The surface this binder covered was a stretch of helices on the flagellar protein FliJ from Rhodospirillales, where leucines and a valine lay among acidic and basic side chains. The binder was a nanobody, numbered here sequentially along its chain rather than by an antibody scheme. Every structure and outcome you will meet came from computation, with no affinity ever measured.

The target sequence was: MSGLDQLLRLQKWNLDEKRRQAADLEGLIQRLQGDVARLDAEVAREIEAARNDLQAARVLPPYRAVMASRRERLEQSIADVTIELDRVREEIAETFSDIKKTEQAIQLRQERRRQELARREQIVADEMGLEQHRRNRGKMDS

The starting nanobody was: DVQLQESGGGLVQAGGSLRLSCAASGSDGSIEYAGWWRQAPGKEREFVARIILGSSTRLADSVKGRFTISIDSAENTLALQMNRLKPEDTAVYYCFAYVGGQYWGQGTQVTVSS

Backbone model:
Amino acid sequence: MSGLDQLLRLQKWNLDEKRRQAADLEGLIQRLQGDVARLDAEVAREIEAARNDLQAARVLPPYRAVMASRRERLEQSIADVTIELDRVREEIAETFSDIKKTEQAIQLRQERRRQELARREQIVADEMGLEQHRRNRGKMDS
Amino acid sequence: DVQLQESGGGLVQAGGSLRLSCAASGSDGSIEYAGWWRQAPGKEREFVARIILGSSTRLADSVKGRFTISIDSAENTLALQMNRLKPEDTAVYYCFAYVGGQYWGQGTQVTVSS
Repeated sequence: MSGLDQLLRLQKWNLDEKRRQAADLEGLIQRLQGDVARLDAEVAREIEAARNDLQAARVLPPYRAVMASRRERLEQSIADVTIELDRVREEIAETFSDIKKTEQAIQLRQERRRQELARREQIVADEMGLEQHRRNRGKMDS
Repeated sequence: DVQLQESGGGLVQAGGSLRLSCAASGSDGSIEYAGWWRQAPGKEREFVARIILGSSTRLADSVKGRFTISIDSAENTLALQMNRLKPEDTAVYYCFAYVGGQYWGQGTQVTVSS
């Protein structure tokens, strides 16, 4: 196995690994976003309940302050994980570009080998034809 | 019903080391995103370090080269190794973790004396 073939296999394995990492990060973002939605739904229910319950209405302001803080931390987490996902996507693009360059190098090597084989076959054919010509001329002279 | 329990805080001389731990109990899942924040007296909470999916780490500039964050997946435990501690590292350290939801610990005191 040539060094280019080994490099290509490593590059493809690295690409697959980074694609899995990106999918995992995407899944984490989706779960965090779902948690924001669930938190918003809970807060909406507690606001509605407070319309009919004085005890619930009394504790609503400090409850909302706590939930706003939780929401902010979830949004910060989403932003932080999104930055990491963007970084992995850039690495995927770089690895894909490197794979294409390596594939082109392999293709050029294969084309050069085909051209060299064709050149060798032509040389052999020319030598066989020249030898045949010499033998035929020698038989006529003799 | 996930609970985060911090441990490993305490008093240490400047230049010393501490290892903080944060154990996640009550969850079947792995810690997917976790980290540490700290709050010094009279200051706002500030970011220290976080780790995503067990490997992607980021540390605050003030602790780069001195602190290391890791997850022990077998014990589902977040760790913060703190080396070359300085008096300005004195704070209450809070862990957070995403494990089927986002949770916070109650904090552990770290005091660095000169």

In each round, a script edited the baseline, meaning the best design so far.

We began with tryptophan in place of Ile52 in CDR2 and phenylalanine in place of Gly101 in CDR3, which seemed, in the prediction, to strongly disfavor complex formation. Ile52 had rested against the target's Val81 and Glu84, while Gly101 had only grazed its Asp35. The variant could not be placed with confidence, so crowding by either ring remained a guess.

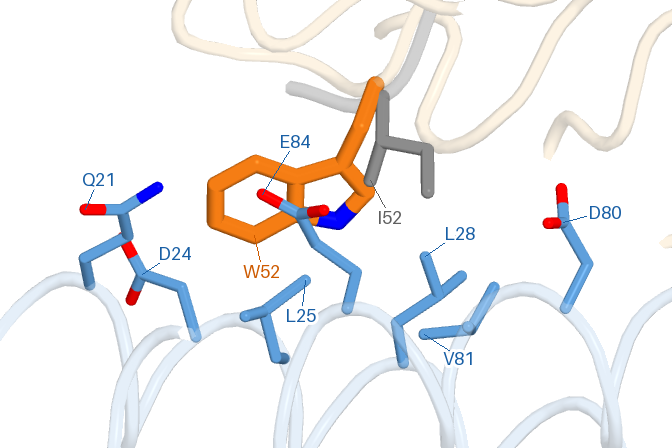
Tryptophan in place of Ile52, laid onto the baseline's pose near the target's Val81 and Glu84, with the old side chain gray, the new one orange and target residues blue. Each close-up shows one of several predicted models, with close polar atoms joined by dashes; the text follows the consensus of the predictions, so the two can differ.

Next, asparagine in place of Glu32 in CDR1, with lysine in place of Arg58 in CDR2, was predicted to benefit binding. Asn32 still lay against the target's Leu28, and a hydrogen bond replaced the salt bridge to its Arg31. Lys58 hardly reached the target's Asp80, with which arginine had paired. Giving up salt bridges hardly explained a gain, but elsewhere the binder's Trp37 and Phe96 settled against the target's Arg73, and its Arg45 no longer sat near that like charge. Both edits entered the baseline.

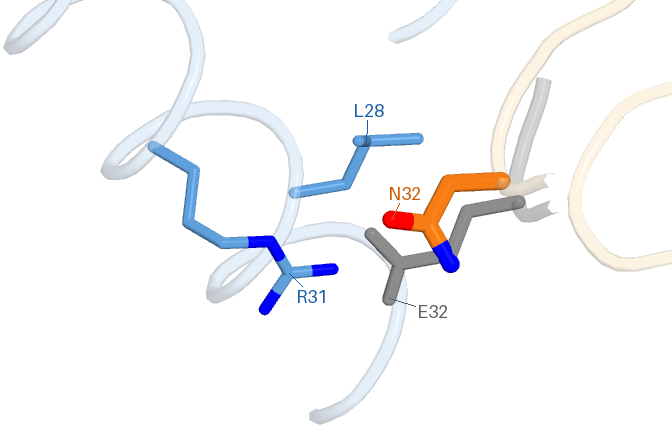
Asparagine in place of Glu32, beside the target's Leu28 and Arg31.

With aspartate in place of Tyr98 and serine in place of Gly101, both in CDR3, modeling suggested a large loss of affinity. Tyr98 had covered the target's Leu28 and Leu32 and hydrogen-bonded to its Asp35 and Arg31 backbone. Aspartate lost all this and set a negative charge near Asp35, which Ser101 merely brushed. Lost packing and repulsion were plausible causes, though the edits were not separated.

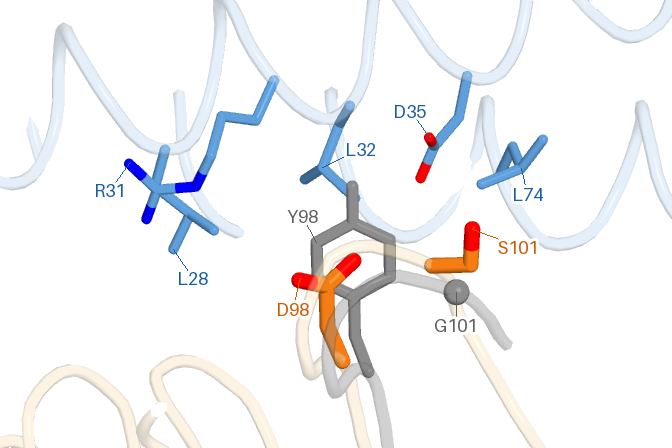
Aspartate in place of Tyr98 and serine in place of Gly101, with the target's Leu28, Leu32 and Asp35.

Threonine in place of Tyr33 in CDR1, with proline in place of Ser56 in CDR2, greatly weakened the predicted association. Tyr33 had lain across the target's Ser77, Asp80 and Val81, hydrogen-bonding to Asp80, and Ser56 had hydrogen-bonded to its Glu84. No reliable pose emerged. Threonine's short reach or proline's constraint on the loop could have been responsible.

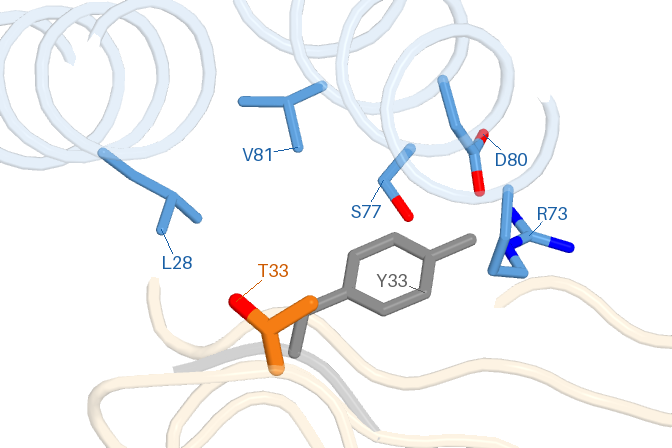
Threonine in place of Tyr33, laid onto the baseline's pose near the target's Ser77, Asp80 and Val81.

The binder with glutamate in place of Asn32 and alanine in place of Ser56 was expected to bind more avidly than the baseline. Glutamate restored the salt bridge to the target's Arg31, while alanine stayed against its Glu84 without serine's hydrogen bond. The binder's Tyr98 also reached the target's Leu74, and its Gln102 packed against Arg70 there. The restored charge pair may have helped, though neither edit was tested alone. Both were carried forward.

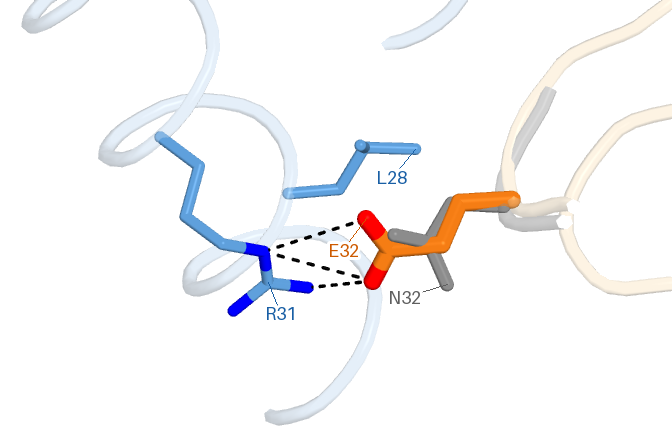
Glutamate in place of Asn32, beside the target's Leu28 and Arg31.

In CDR2, tyrosine in place of Leu53 and valine in place of Ala56 appeared to disfavor the modeled complex. Tyr53 kept leucine's contacts with the target's Asp24, Leu25 and Leu28, adding hydrogen bonds to Arg31 and the Asp24 backbone. Valine, like alanine, leaned on the target's Glu84. The binder's Tyr98 did slip off Leu74, but the contacts gave no clear explanation.

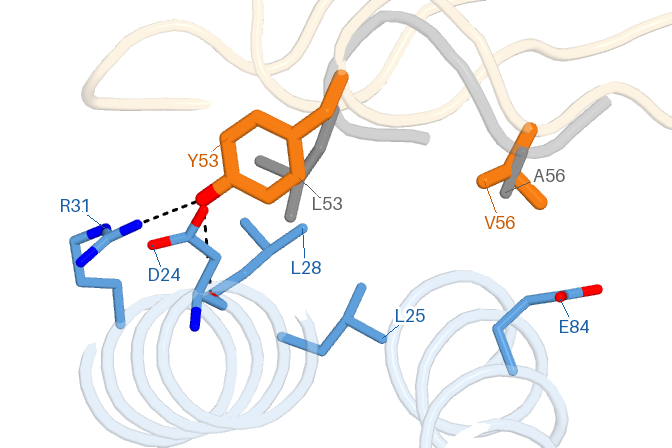
Tyrosine in place of Leu53 and valine in place of Ala56, with the target's Asp24, Leu25, Leu28, Arg31 and Glu84.

Valine in place of Ile52 was predicted to be highly detrimental to binding. Isoleucine had packed against the target's Asp80 and Val81, whereas valine, a carbon shorter, met Glu84 instead. The binder's Arg50 gained a salt bridge to Glu84, but its Tyr33 and Tyr98 lost hydrogen bonds to the target's Arg73 and Arg31 backbone, respectively. I would infer that the fit at position 52 helped seat the other loops.

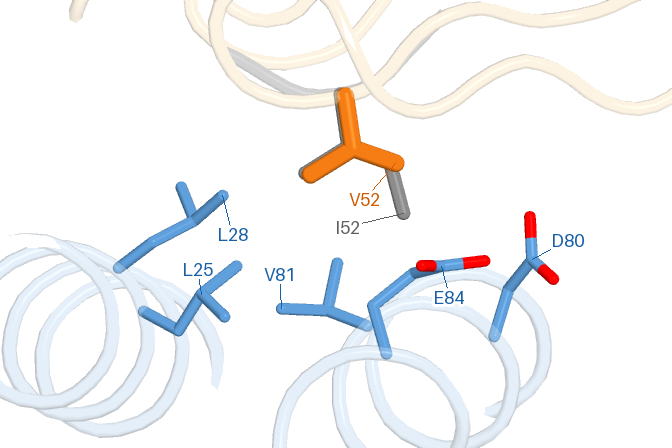
Valine in place of Ile52, near the target's Asp80, Val81 and Glu84.

With phenylalanine in place of Arg50 in CDR2 and leucine in place of Phe96 in CDR3, modeling suggested that affinity fell sharply. Arg50 had formed a salt bridge with the target's Asp80, and Phe96 had lain against its Arg73, a partner well suited to aromatic rings. No dependable pose was found, and either loss could have mattered.

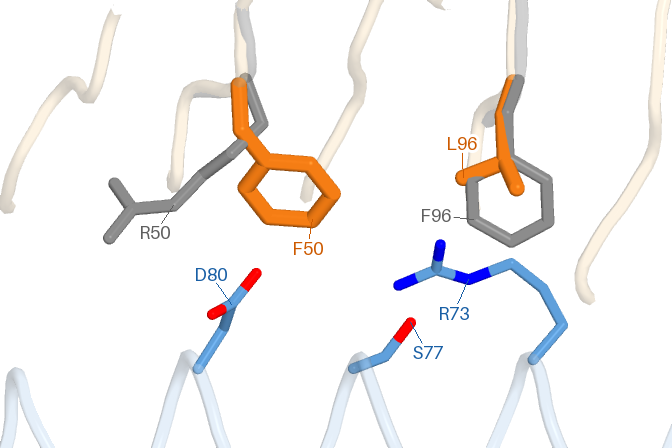
Phenylalanine in place of Arg50 and leucine in place of Phe96, laid onto the baseline's pose near the target's Arg73 and Asp80.

Tyrosine in place of Ala56 strengthened the predicted association. Alanine had touched only the target's Glu84, but tyrosine also reached Leu25 and Val88 and hydrogen-bonded to Gln21. The binder's Arg50 added a salt bridge to Glu84, while its Tyr33 left the target's Val81. A long ring with a polar tip probably covered surface that the smaller residues could not reach. This became the baseline.

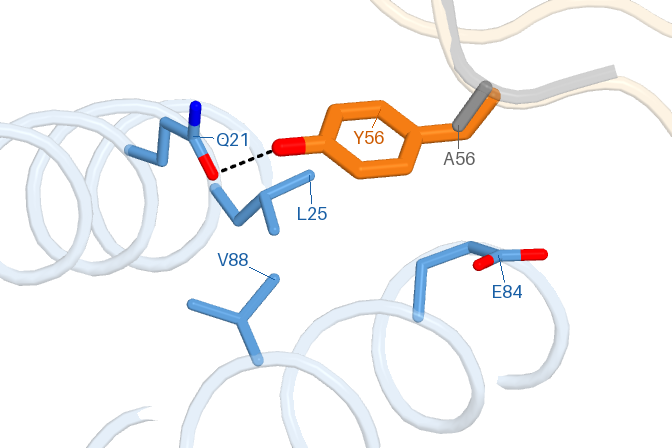
Tyrosine in place of Ala56, with the target's Gln21, Leu25, Glu84 and Val88.

The binder with leucine in place of Ile52 was expected to bind less avidly than the baseline. Leucine kept the target's Val81 but exchanged Asp80 for Glu84, and the binder's Tyr33 and Trp104 lost their contacts with the target's Arg73. Since leucine and isoleucine are isomers, shape apparently mattered as well as size.

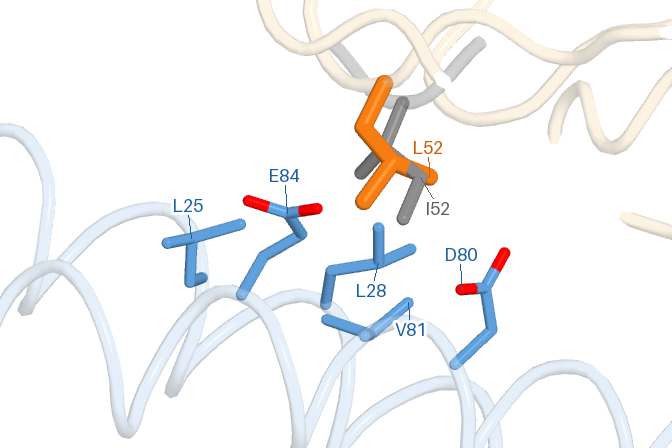
Leucine in place of Ile52, near the target's Asp80, Val81 and Glu84.

Proline in place of Tyr33 seemed to strongly disfavor the modeled complex. Tyrosine had hydrogen-bonded to the target's Arg73 and Asp80 while resting on Ser77 and Asp80. With proline, the binder's position was uncertain, perhaps because the aromatic ring and hydroxyl were gone, or because CDR1 was distorted.

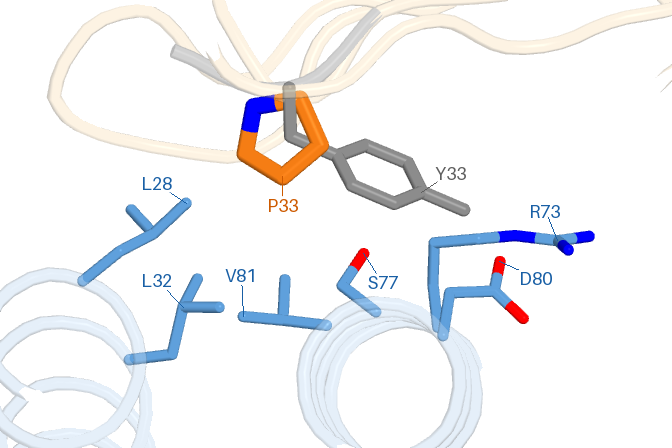
Proline in place of Tyr33, with the target's Arg73, Ser77 and Asp80.

Arginine in place of Tyr33, with glutamine in place of Tyr98, was predicted to do great harm to binding. Arg33 made a salt bridge to the target's Asp80 and a hydrogen bond to Ser77, but lost the bond to Arg73. Gln98 kept only the target's Leu32, giving up Leu28, Asp35 and Leu74. The binder's Trp37 and Phe96 also left Arg73. The new charge pair apparently could not make up for the lost aromatic packing.

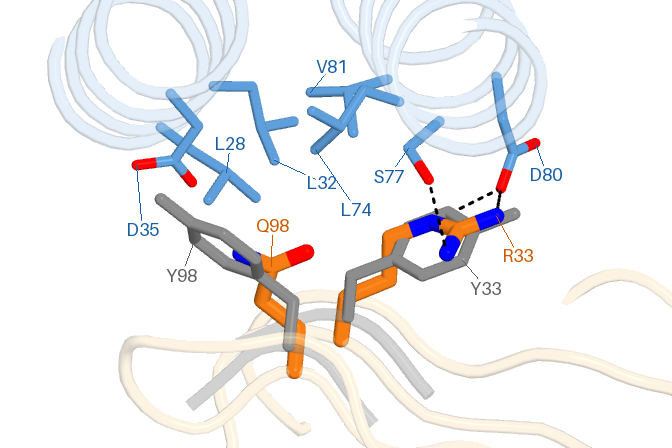
Arginine in place of Tyr33 and glutamine in place of Tyr98, with the target's Leu28, Leu32, Asp35, Leu74, Ser77 and Asp80.

With tyrosine in place of Arg50 and alanine in place of Gly101, modeling suggested a steep drop in affinity. Tyr50 still lay against the target's Asp80 and Glu84, but offered a hydrogen bond to Glu84 where arginine had made salt bridges to both. Ala101, like glycine, skimmed the target's Asp35, and the binder's Arg45 again approached the like-charged Arg73. The acidic patch probably preferred a positive partner, though alanine might also have strained CDR3.

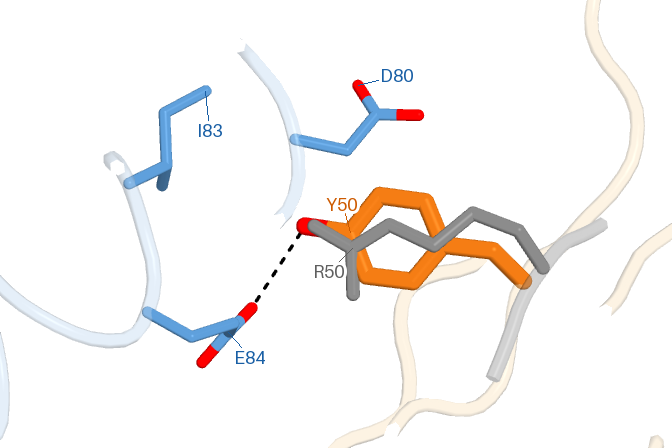
Tyrosine in place of Arg50, beside the target's Asp80 and Glu84.

In CDR1, isoleucine in place of Glu32 and arginine in place of Tyr33 severely weakened the predicted association. Isoleucine could not replace glutamate's salt bridge to the target's Arg31, and tyrosine's link between Arg73 and Asp80 was removed too. Without a trustworthy pose, the new contacts stayed unknown.

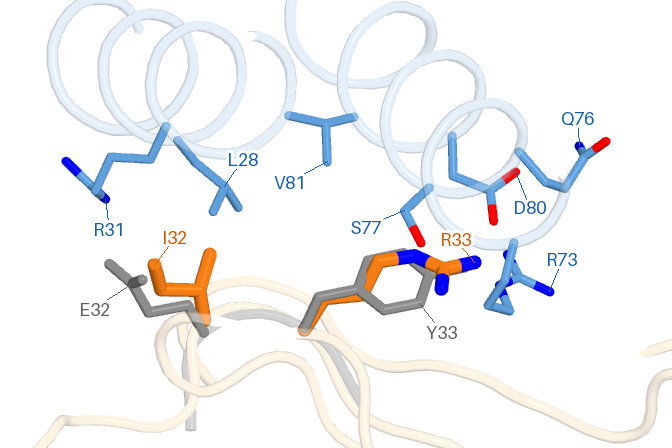
Isoleucine in place of Glu32 and arginine in place of Tyr33, laid onto the baseline's pose near the target's Arg31, Arg73 and Asp80.

The binder with histidine in place of Thr57 in CDR2 was expected to bind about as avidly as the baseline. Threonine had scarcely met the target's Glu84, and histidine made no lasting contact, so this position probably lay outside the working interface. The baseline stood.

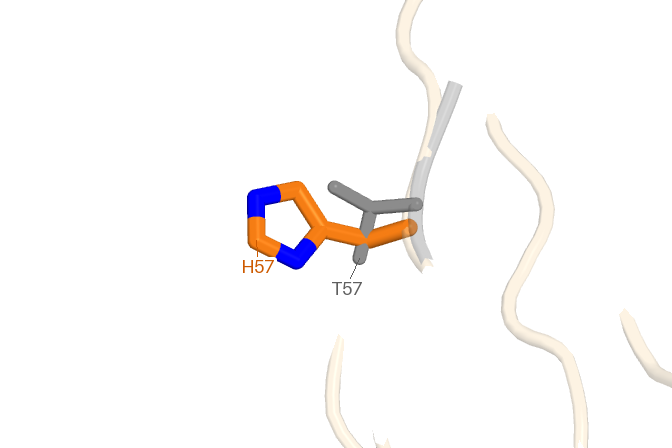
Histidine in place of Thr57, with no target residue close enough to be drawn.

The best design overall was therefore the one from round nine. It had a confidently modeled interface and was predicted to bind far better than the start, from which it differed only by tyrosine in place of Ser56 and lysine in place of Arg58.

Its sequence was: DVQLQESGGGLVQAGGSLRLSCAASGSDGSIEYAGWWRQAPGKEREFVARIILGSYTKLADSVKGRFTISIDSAENTLALQMNRLKPEDTAVYYCFAYVGGQYWGQGTQVTVSS

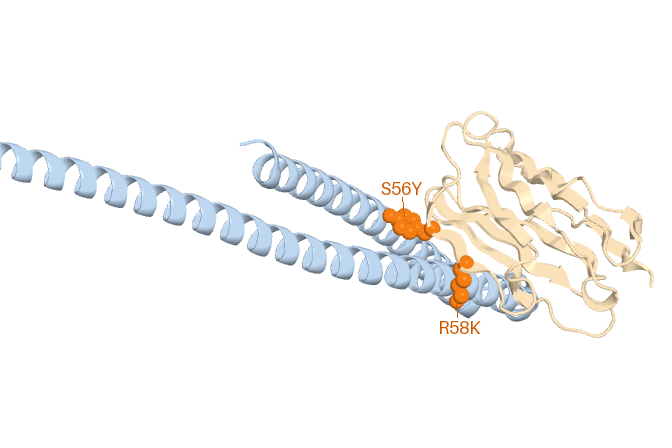
The final complex, with the target pale blue, the binder pale orange and the side chains that differ from the start as orange spheres.

So what did this target want? The predictions favored tyrosines that combined packing with hydrogen bonding: Tyr33 at the target's Arg73, Ser77 and Asp80, Tyr56 reaching its Gln21, Leu25 and Val88, and Tyr98 across its leucines to Asp35. They favored isoleucine at binder position 52, against Val81, over both valine and leucine.

With less certainty, since these edits came in pairs, they favored complementary charges, with Arg50 facing the target's Asp80 and Glu84 and Glu32 facing its Arg31. The same caution applied to keeping the binder's Leu53, Phe96 and Gly101. Framework Trp37 and Trp104 joined Phe96 around the target's Arg73.

The things to avoid, by these predictions, were replacing the interface tyrosines, reshaping Ile52, removing the charge of Arg50 and putting an acid beside the target's Asp35. An added hydrogen bond or salt bridge was no guarantee of better predicted binding, especially when packing was lost elsewhere.